Researcher: The target is an HxlR family transcriptional regulator from Micrococcaceae, possibly just one domain of it. The site combines helices, strands and loops, with basic side chains beside hydrophobic ones.

Target sequence: MTQSPQLSFDTSVDGCPSRSVLRHATDRWTPHIVPVLANGPLRFTQLKKSVAGISSKVLTETLRSLQRDGLVSRHVDAAQMPVRVDYELTDLGRTLILPLGALRTWAETYAGDVLASRERFDTAHDSV

Starting minibinder, 89 residues: SREEEAREYFRKLADIFNEYVRENGEEVRFLYDEFLELYSYMQYFATTGDAESLLKFIDDMEDALKDEDDEIPEFLKKLFNLVKEFVNQ

The two are predicted to dock like this:
Amino acid sequence: MTQSPQLSFDTSVDGCPSRSVLRHATDRWTPHIVPVLANGPLRFTQLKKSVAGISSKVLTETLRSLQRDGLVSRHVDAAQMPVRVDYELTDLGRTLILPLGALRTWAETYAGDVLASRERFDTAHDSV
Amino acid sequence: SREEEAREYFRKLADIFNEYVRENGEEVRFLYDEFLELYSYMQYFATTGDAESLLKFIDDMEDALKDEDDEIPEFLKKLFNLVKEFVNQ
Repeated sequence: MTQSPQLSFDTSVDGCPSRSVLRHATDRWTPHIVPVLANGPLRFTQLKKSVAGISSKVLTETLRSLQRDGLVSRHVDAAQMPVRVDYELTDLGRTLILPLGALRTWAETYAGDVLASRERFDTAHDSV
Repeated sequence: SREEEAREYFRKLADIFNEYVRENGEEVRFLYDEFLELYSYMQYFATTGDAESLLKFIDDMEDALKDEDDEIPEFLKKLFNLVKEFVNQ
């Protein structure tokens, strides 16, 4: 654990700002957006097509949140014609690729076990 | 001139776009980026004659947004009809 001379963060502590950082990093759509942007900058519509099921409203809100947290940047490349507007992971945003990839892998690996447990739970509670 | 025609179409497109954004607010703000790109593709077509790049851009945008609420696809159809009219002048 690296000590900060001014701040120390611990998600087990109530009220710690790192709790909200963690919550935003694990937002519903962030684990799907980050891997897609890991391959390079994308336009909004390319990103929307690559994240199945996301609406334009939710993508807009999520990208603004990621920009606010310094995880995604919006670039306007006016050095060429036609002009291009891209979204890209920042260096800070790239630090999320591995943690979110690990979480996605867990979900893909154990989804069957989780769904079976849900079925057993729902069946046990329907008789009441 | 072709440049005057391009400016006339830009004006029409900008009017349609600004009204749509005013009525729909923050939820469609992403369209500012797409409209900036569209405008630049139209300028590129006006100067070079490259209609293929412009038509591909609008096809890609229409495809990406086809599953949105009916209002967005209907709005895009209106914009793209004007673009196609300009290209076919």

Modeller: All structures and outcomes here are computational predictions, not measurements, with binding judged by a model's score for the interface.

Researcher: Starting on the binder's third helix, what about serine in place of Leu65 and tyrosine in place of Glu68?

Modeller: The variant scores far below the start, with no reliable pose. Glu68 pairs with target Lys48 and hydrogen-bonds to target Ser56, while Leu65 only grazes both. Losing the acid may be the cost.

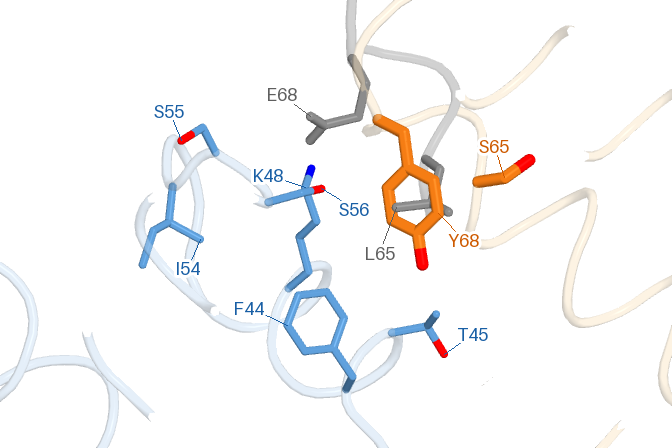
Tyrosine at 68 and serine at 65 near target Lys48 and Ser56, with old side chains gray, new ones orange and target residues blue. Here and below, any dashes link polar atoms that lie close in one sampled model; the text goes by what most predictions agree on, which may be fewer bonds.

Researcher: Phenylalanine in place of Asp33 and asparagine in place of Ser40, on the second helix?

Modeller: That ranks far lower, and its placement is uncertain. Asp33 bonds to target Arg74 and Tyr87, which phenylalanine cannot mimic, and Ser40 hydrogen-bonds to the target's Val83 backbone. Either loss could matter.

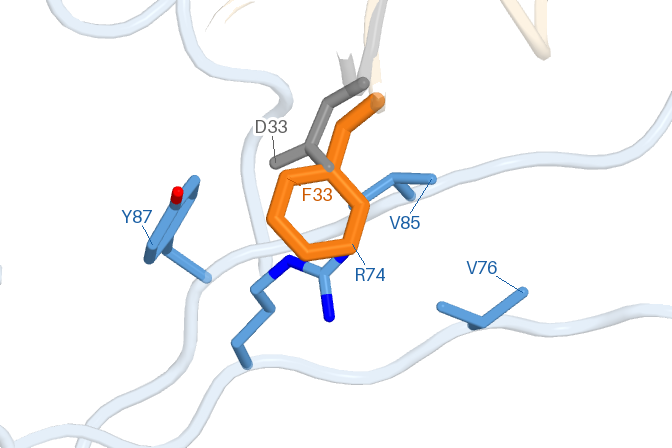
Phenylalanine at 33, overlaid on the earlier pose, by target Arg74, Val85 and Tyr87.

Researcher: Alanine in place of Glu37 alone?

Modeller: It is far inferior by the score, with no dependable pose. Glu37 forms a salt bridge with target Arg43, lies against Arg84 and Val85, and hydrogen-bonds to the Val85 backbone. Alanine lacks both reach and charge, so this looks like an anchor.

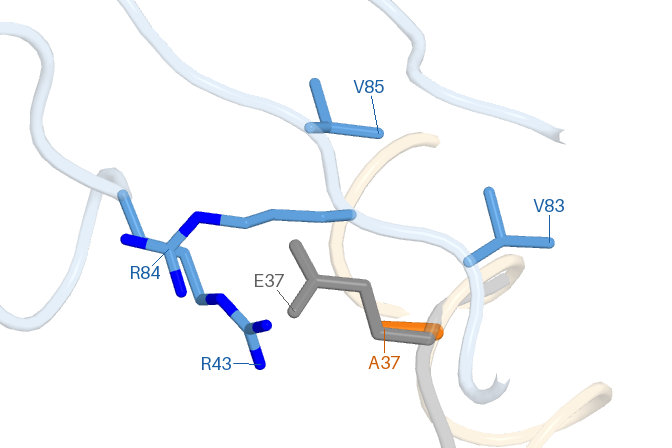
Alanine at 37 facing target Arg43, Arg84 and Val85.

Researcher: Lysine in place of Thr47, with aspartate in place of Glu68?

Modeller: The modelled interface improves, making this the current lead. Aspartate keeps the bonds to target Lys48 and Ser56, and a shorter acid may hold them with less flexibility. Position 47 stays off the target, though its contribution cannot be excluded.

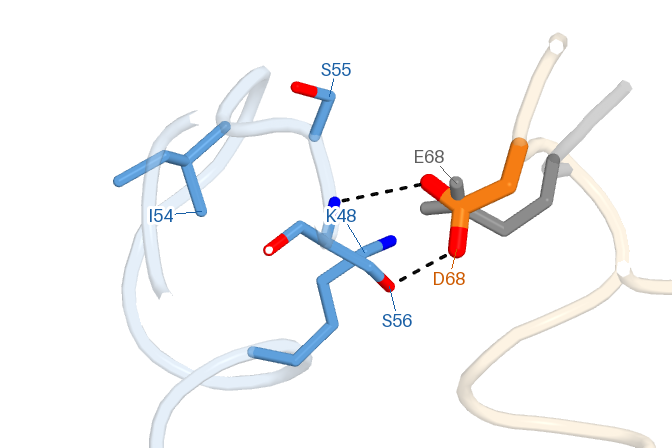
Aspartate at 68 beside target Lys48 and Ser56.

Researcher: Tyrosine in place of Phe30, in a loop, and methionine in place of Phe35?

Modeller: This scores below the current lead. Tyrosine keeps the ring's contacts with target Phe44 and Ser56 and adds Thr60, while position 35 has no lasting target contact. Binder Glu34 gains target Thr45 and binder Leu65 loses Lys48, leaving no obvious cause.

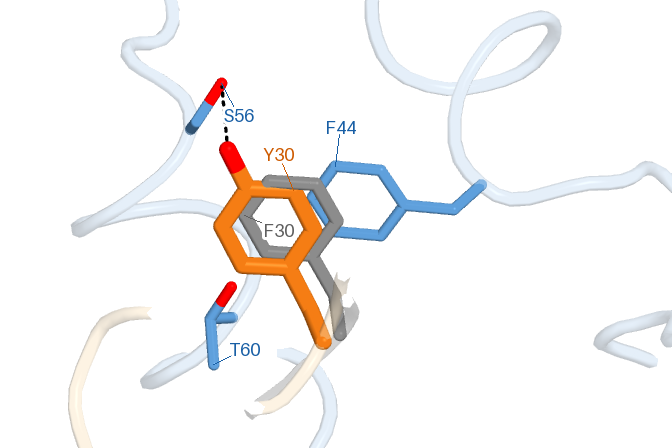
Tyrosine at 30 among target Phe44, Ser56 and Thr60.

Researcher: Methionine in place of Glu27 and serine in place of Phe57?

Modeller: The pair is predicted to diminish binding sharply, and no trustworthy pose emerges. Glu27, on the first helix, touches target Lys57 and Thr60. Phe57, on the third, rests against target Arg43, support that the much smaller serine probably cannot supply.

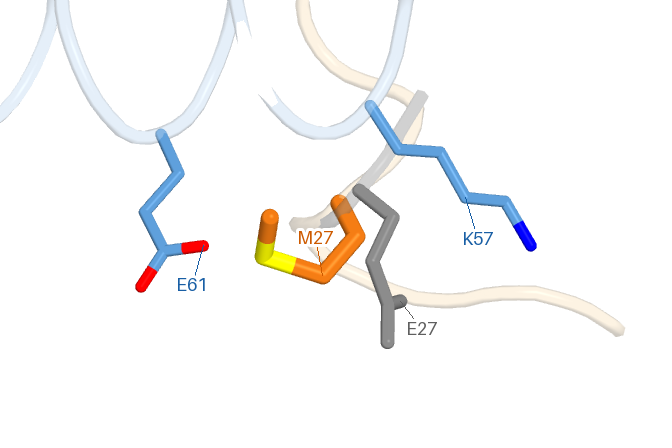
Methionine at 27 near target Lys57 and Glu61.

Researcher: Aspartate in place of Glu34 and glutamate in place of Ala64?

Modeller: The variant ranks far lower, without a settled pose. Glu34 pairs with target Arg43. Ala64 nestles against target Thr45 and Lys49, its backbone bonded to Lys48, so glutamate may be too bulky there.

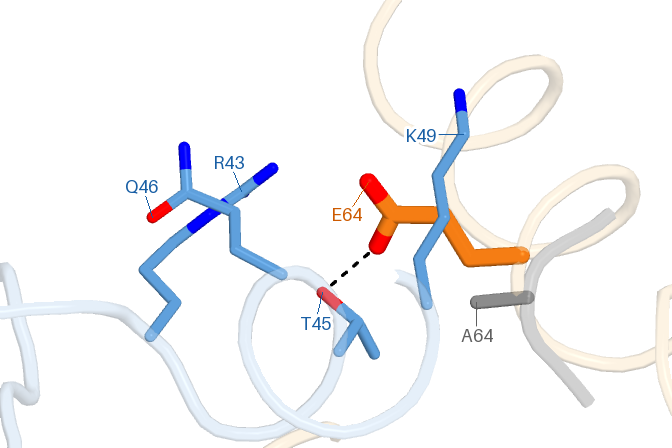
Glutamate at 64 near target Thr45 and Lys49.

Researcher: Valine in place of Glu27 and asparagine in place of Asp70?

Modeller: The score is about level, so the current lead stays. Valine still meets target Lys57 but loses the backbone bond to Thr60, and loop position 70 gives up a faint touch on Lys57. Neither acid seems essential.

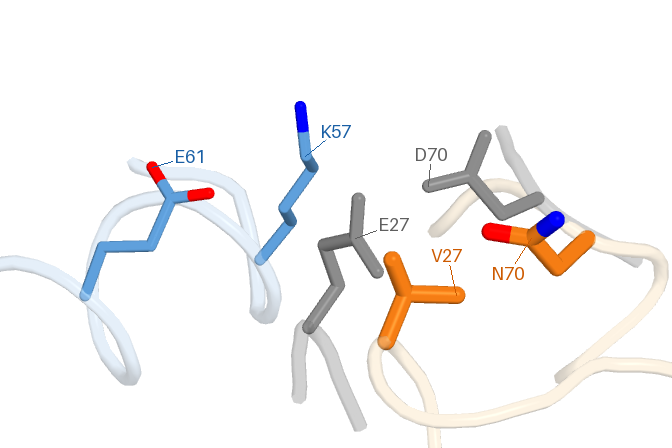
Valine at 27 and asparagine at 70 near target Lys57 and Glu61.

Researcher: Proline in place of Glu34 and glutamate in place of Asp60?

Modeller: This is superior by the score and becomes the current lead. Proline trades a salt bridge with target Arg43 for contact with Thr45. Asp60, on the third helix, has no stable target contact, but the longer glutamate takes over the Arg43 bridge and hydrogen-bonds to Thr45. That handover may explain the gain, although nearby packing also shifts.

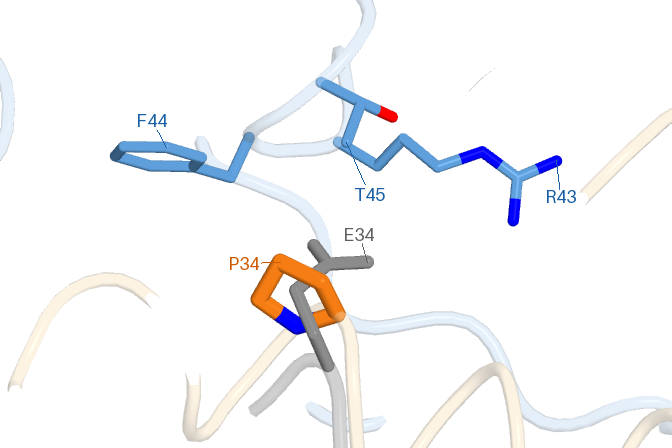
Proline at 34 by target Arg43, Phe44 and Thr45.

Researcher: Valine in place of Tyr41 and serine in place of Asp63?

Modeller: The modelled interface deteriorates greatly. Valine still touches target Pro82, but serine drops the salt bridge to target Lys49. Binder Glu37, Tyr44 and Phe57 each lose a contact too, suggesting wider loosening.

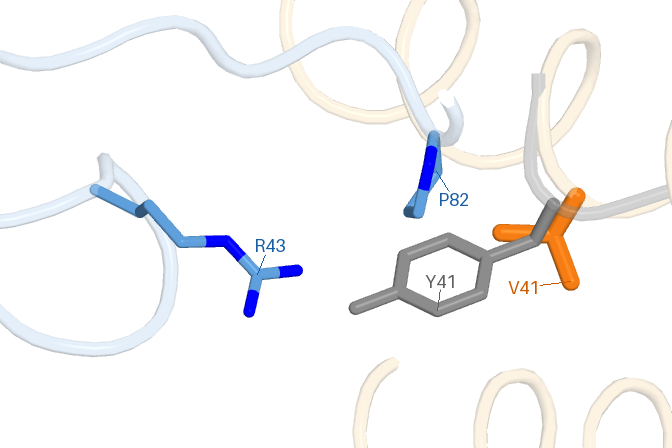
Valine at 41 near target Arg43 and Pro82.

Researcher: Glutamine in place of Met61 and glutamate in place of Asp63?

Modeller: It scores far below the current lead, and the pose is unreliable. Met61 only brushes target Thr45, and glutamate retains the charge that pairs with target Lys49. Acid length or the binder's internal packing could matter, but the contacts cannot say.

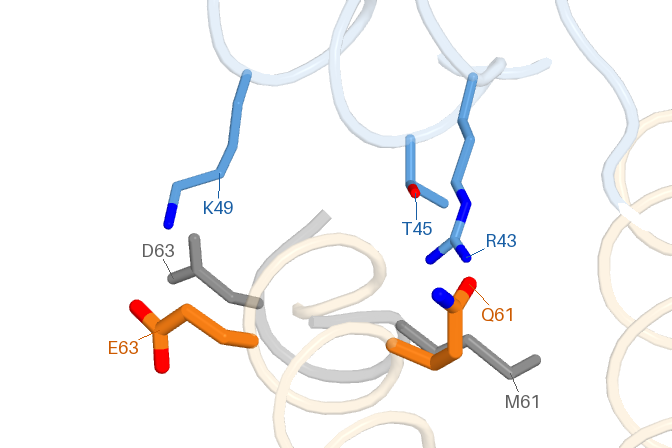
Glutamine at 61 and glutamate at 63 near target Thr45 and Lys49.

Researcher: Phenylalanine in place of both Leu36 and Glu60, plus leucine in place of Gln43?

Modeller: Together they rank far lower. The ring at 36 adds target Val83 to its Val85 contact, while leucine scarcely reaches target Met81. The ring at 60 lies on target Thr45 and Gln46 but forfeits the salt bridge and hydrogen bond, which greasy contact apparently cannot replace.

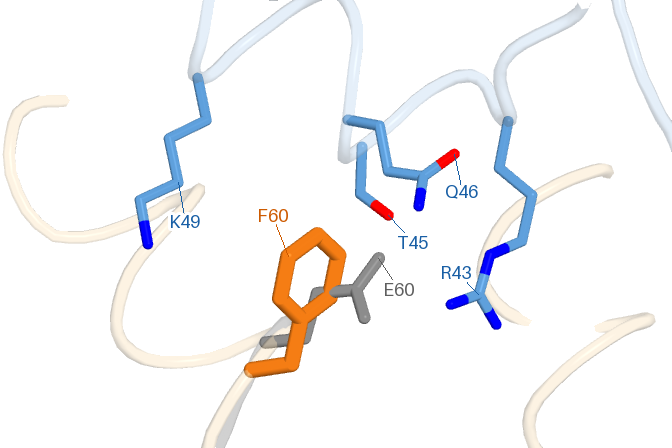
Phenylalanine at 60 by target Arg43, Thr45 and Gln46.

Researcher: Histidine in place of Arg29, phenylalanine in place of Leu36 and methionine in place of Tyr41?

Modeller: That is far inferior by the score. Histidine leaves target Thr60 and Arg64, phenylalanine again adds Val83, and methionine keeps Pro82. Binder Glu60 loses target Thr45 and binder Glu37 loses Arg84, so the harm may be indirect.

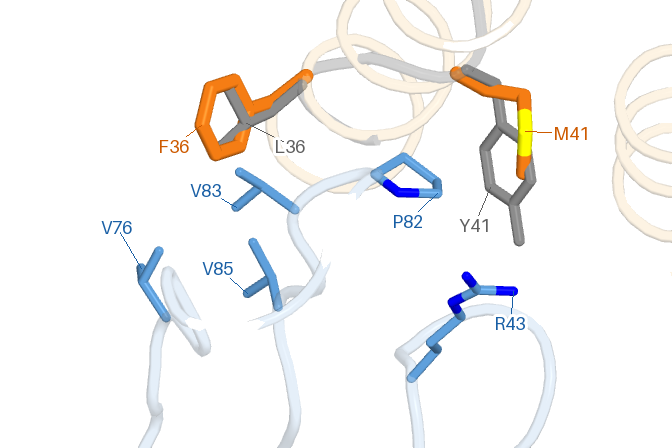
Phenylalanine at 36 and methionine at 41 near target Pro82, Val83 and Val85.

Researcher: Tyrosine in place of Phe57 by itself?

Modeller: It is predicted to boost binding and becomes the current lead. Both rings lie against target Arg43. The hydroxyl may suit these polar surroundings, though it makes no new bond to the target that would explain the gain.

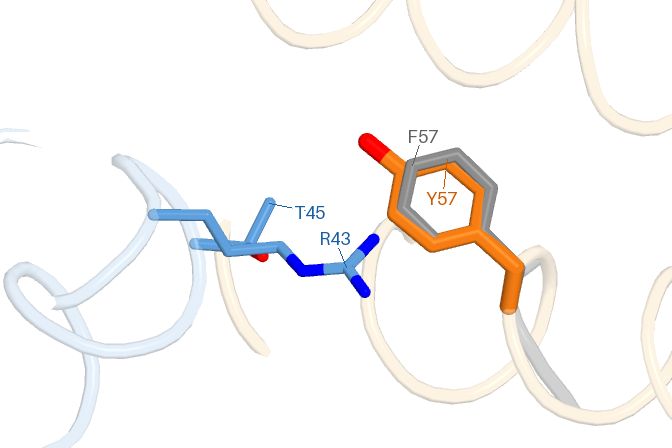
Tyrosine at 57 beside target Arg43 and Thr45.

Researcher: Glutamate in place of Arg29, histidine in place of Glu37 and phenylalanine in place of Tyr41?

Modeller: The variant scores far below the current lead. Position 29 turns repulsion from target Arg64 into a salt bridge. However, histidine loses the bridge to target Arg43, and phenylalanine loses the hydrogen bond Tyr41 now makes to it. Those losses probably outweigh the new pairing.

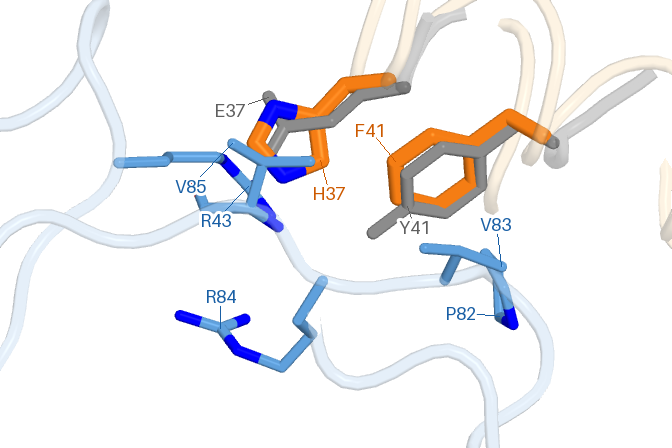
Histidine at 37 and phenylalanine at 41 around target Arg43, Pro82 and Val85.

Researcher: Tyrosine in place of Phe30, with leucine in place of Ile72?

Modeller: The modelled interface deteriorates. Either ring meets target Phe44 and Ser56, and position 72, on the fourth helix, stays clear of the target. The contacts offer no explanation.

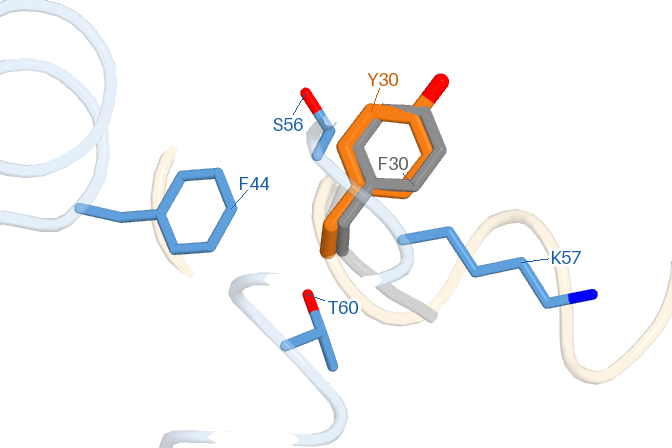
Tyrosine at 30 near target Phe44 and Ser56.

Researcher: Tyrosine in place of both Phe30 and Phe80, plus glutamine in place of Lys77?

Modeller: This ranks higher and becomes the current lead. Tyr30 leaves target Phe44 for Lys57 and Thr60, keeping Ser56 and bonding to Thr60 through its backbone. Binder Leu31 covers Phe44 instead, and binder Arg29 moves off target Arg64. Positions 77 and 80 lie away from the target, but since Tyr30 features in two lower-ranking variants, they may help reposition its loop.

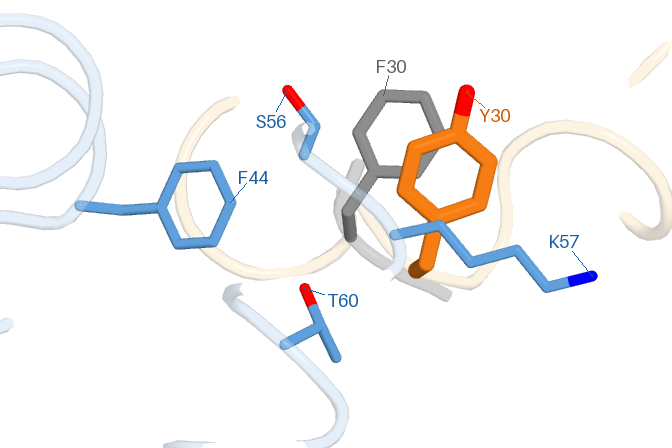
Tyrosine at 30 with target Phe44, Ser56, Lys57 and Thr60.

Researcher: Phenylalanine in place of Tyr20 and aspartate in place of Glu60?

Modeller: It is predicted to diminish binding greatly. Position 20 stays off the target. Aspartate pairs with target Lys49, abandoning Arg43 and Thr45, which suggests glutamate's length matters. The binder's loop also loses its new hold on target Thr60.

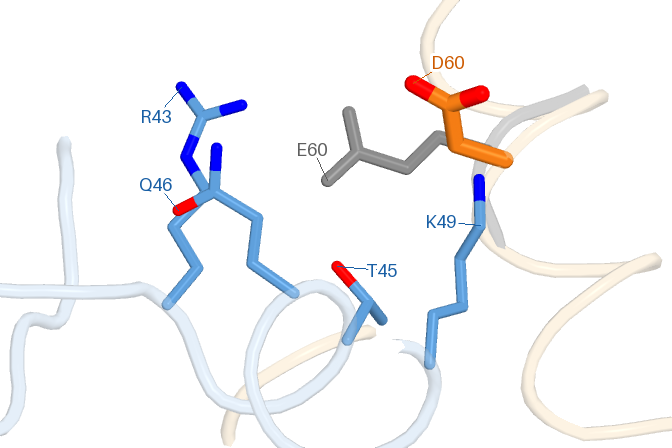
Aspartate at 60 near target Arg43, Thr45 and Lys49.

Researcher: Which design is best overall?

Modeller: The one carrying Tyr30, Pro34, Lys47, Tyr57, Glu60, Asp68, Gln77 and Tyr80. It scores far above the start, with a confidently predicted interface.

Final sequence: SREEEAREYFRKLADIFNEYVRENGEEVRYLYDPFLELYSYMQYFAKTGDAESLLKYIDEMEDALKDDDDEIPEFLQKLYNLVKEFVNQ

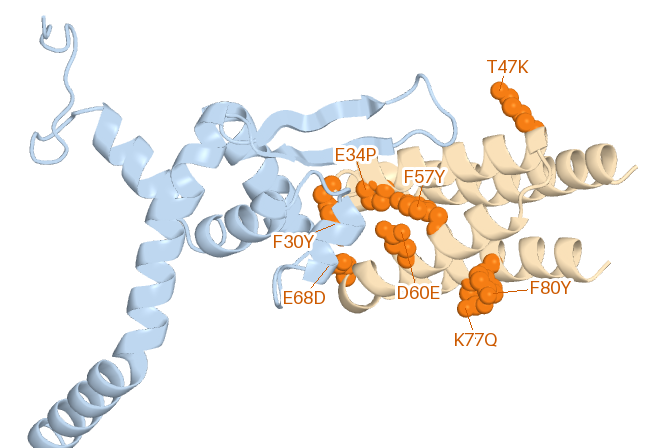
The final complex, target pale blue and binder pale orange, with changed side chains as orange spheres.

Researcher: What does this target want from a binder?

Modeller: The predictions favor well-placed acids facing its basic residues. Target Arg43 is the hub, met by binder Glu37 and Glu60, the ring of Tyr57 and the hydroxyl of Tyr41. Binder aspartates at 33, 63 and 68 pair with target Arg74, Lys49 and Lys48, respectively.

Small residues appear to suit the close approaches at binder Ser40 and Ala64. Binder Tyr41 and Tyr44 cover target Pro82, while Leu31 and Pro34 cover target Phe44. Tyrosine at 30 is favored only alongside the swaps at 77 and 80.

The predictions argue against removing those acids, shortening Glu60, losing the rings at 41 and 57, or crowding positions 40 and 64. Only Glu37 and position 57 are swapped singly, so the rest is inferred from combined swaps.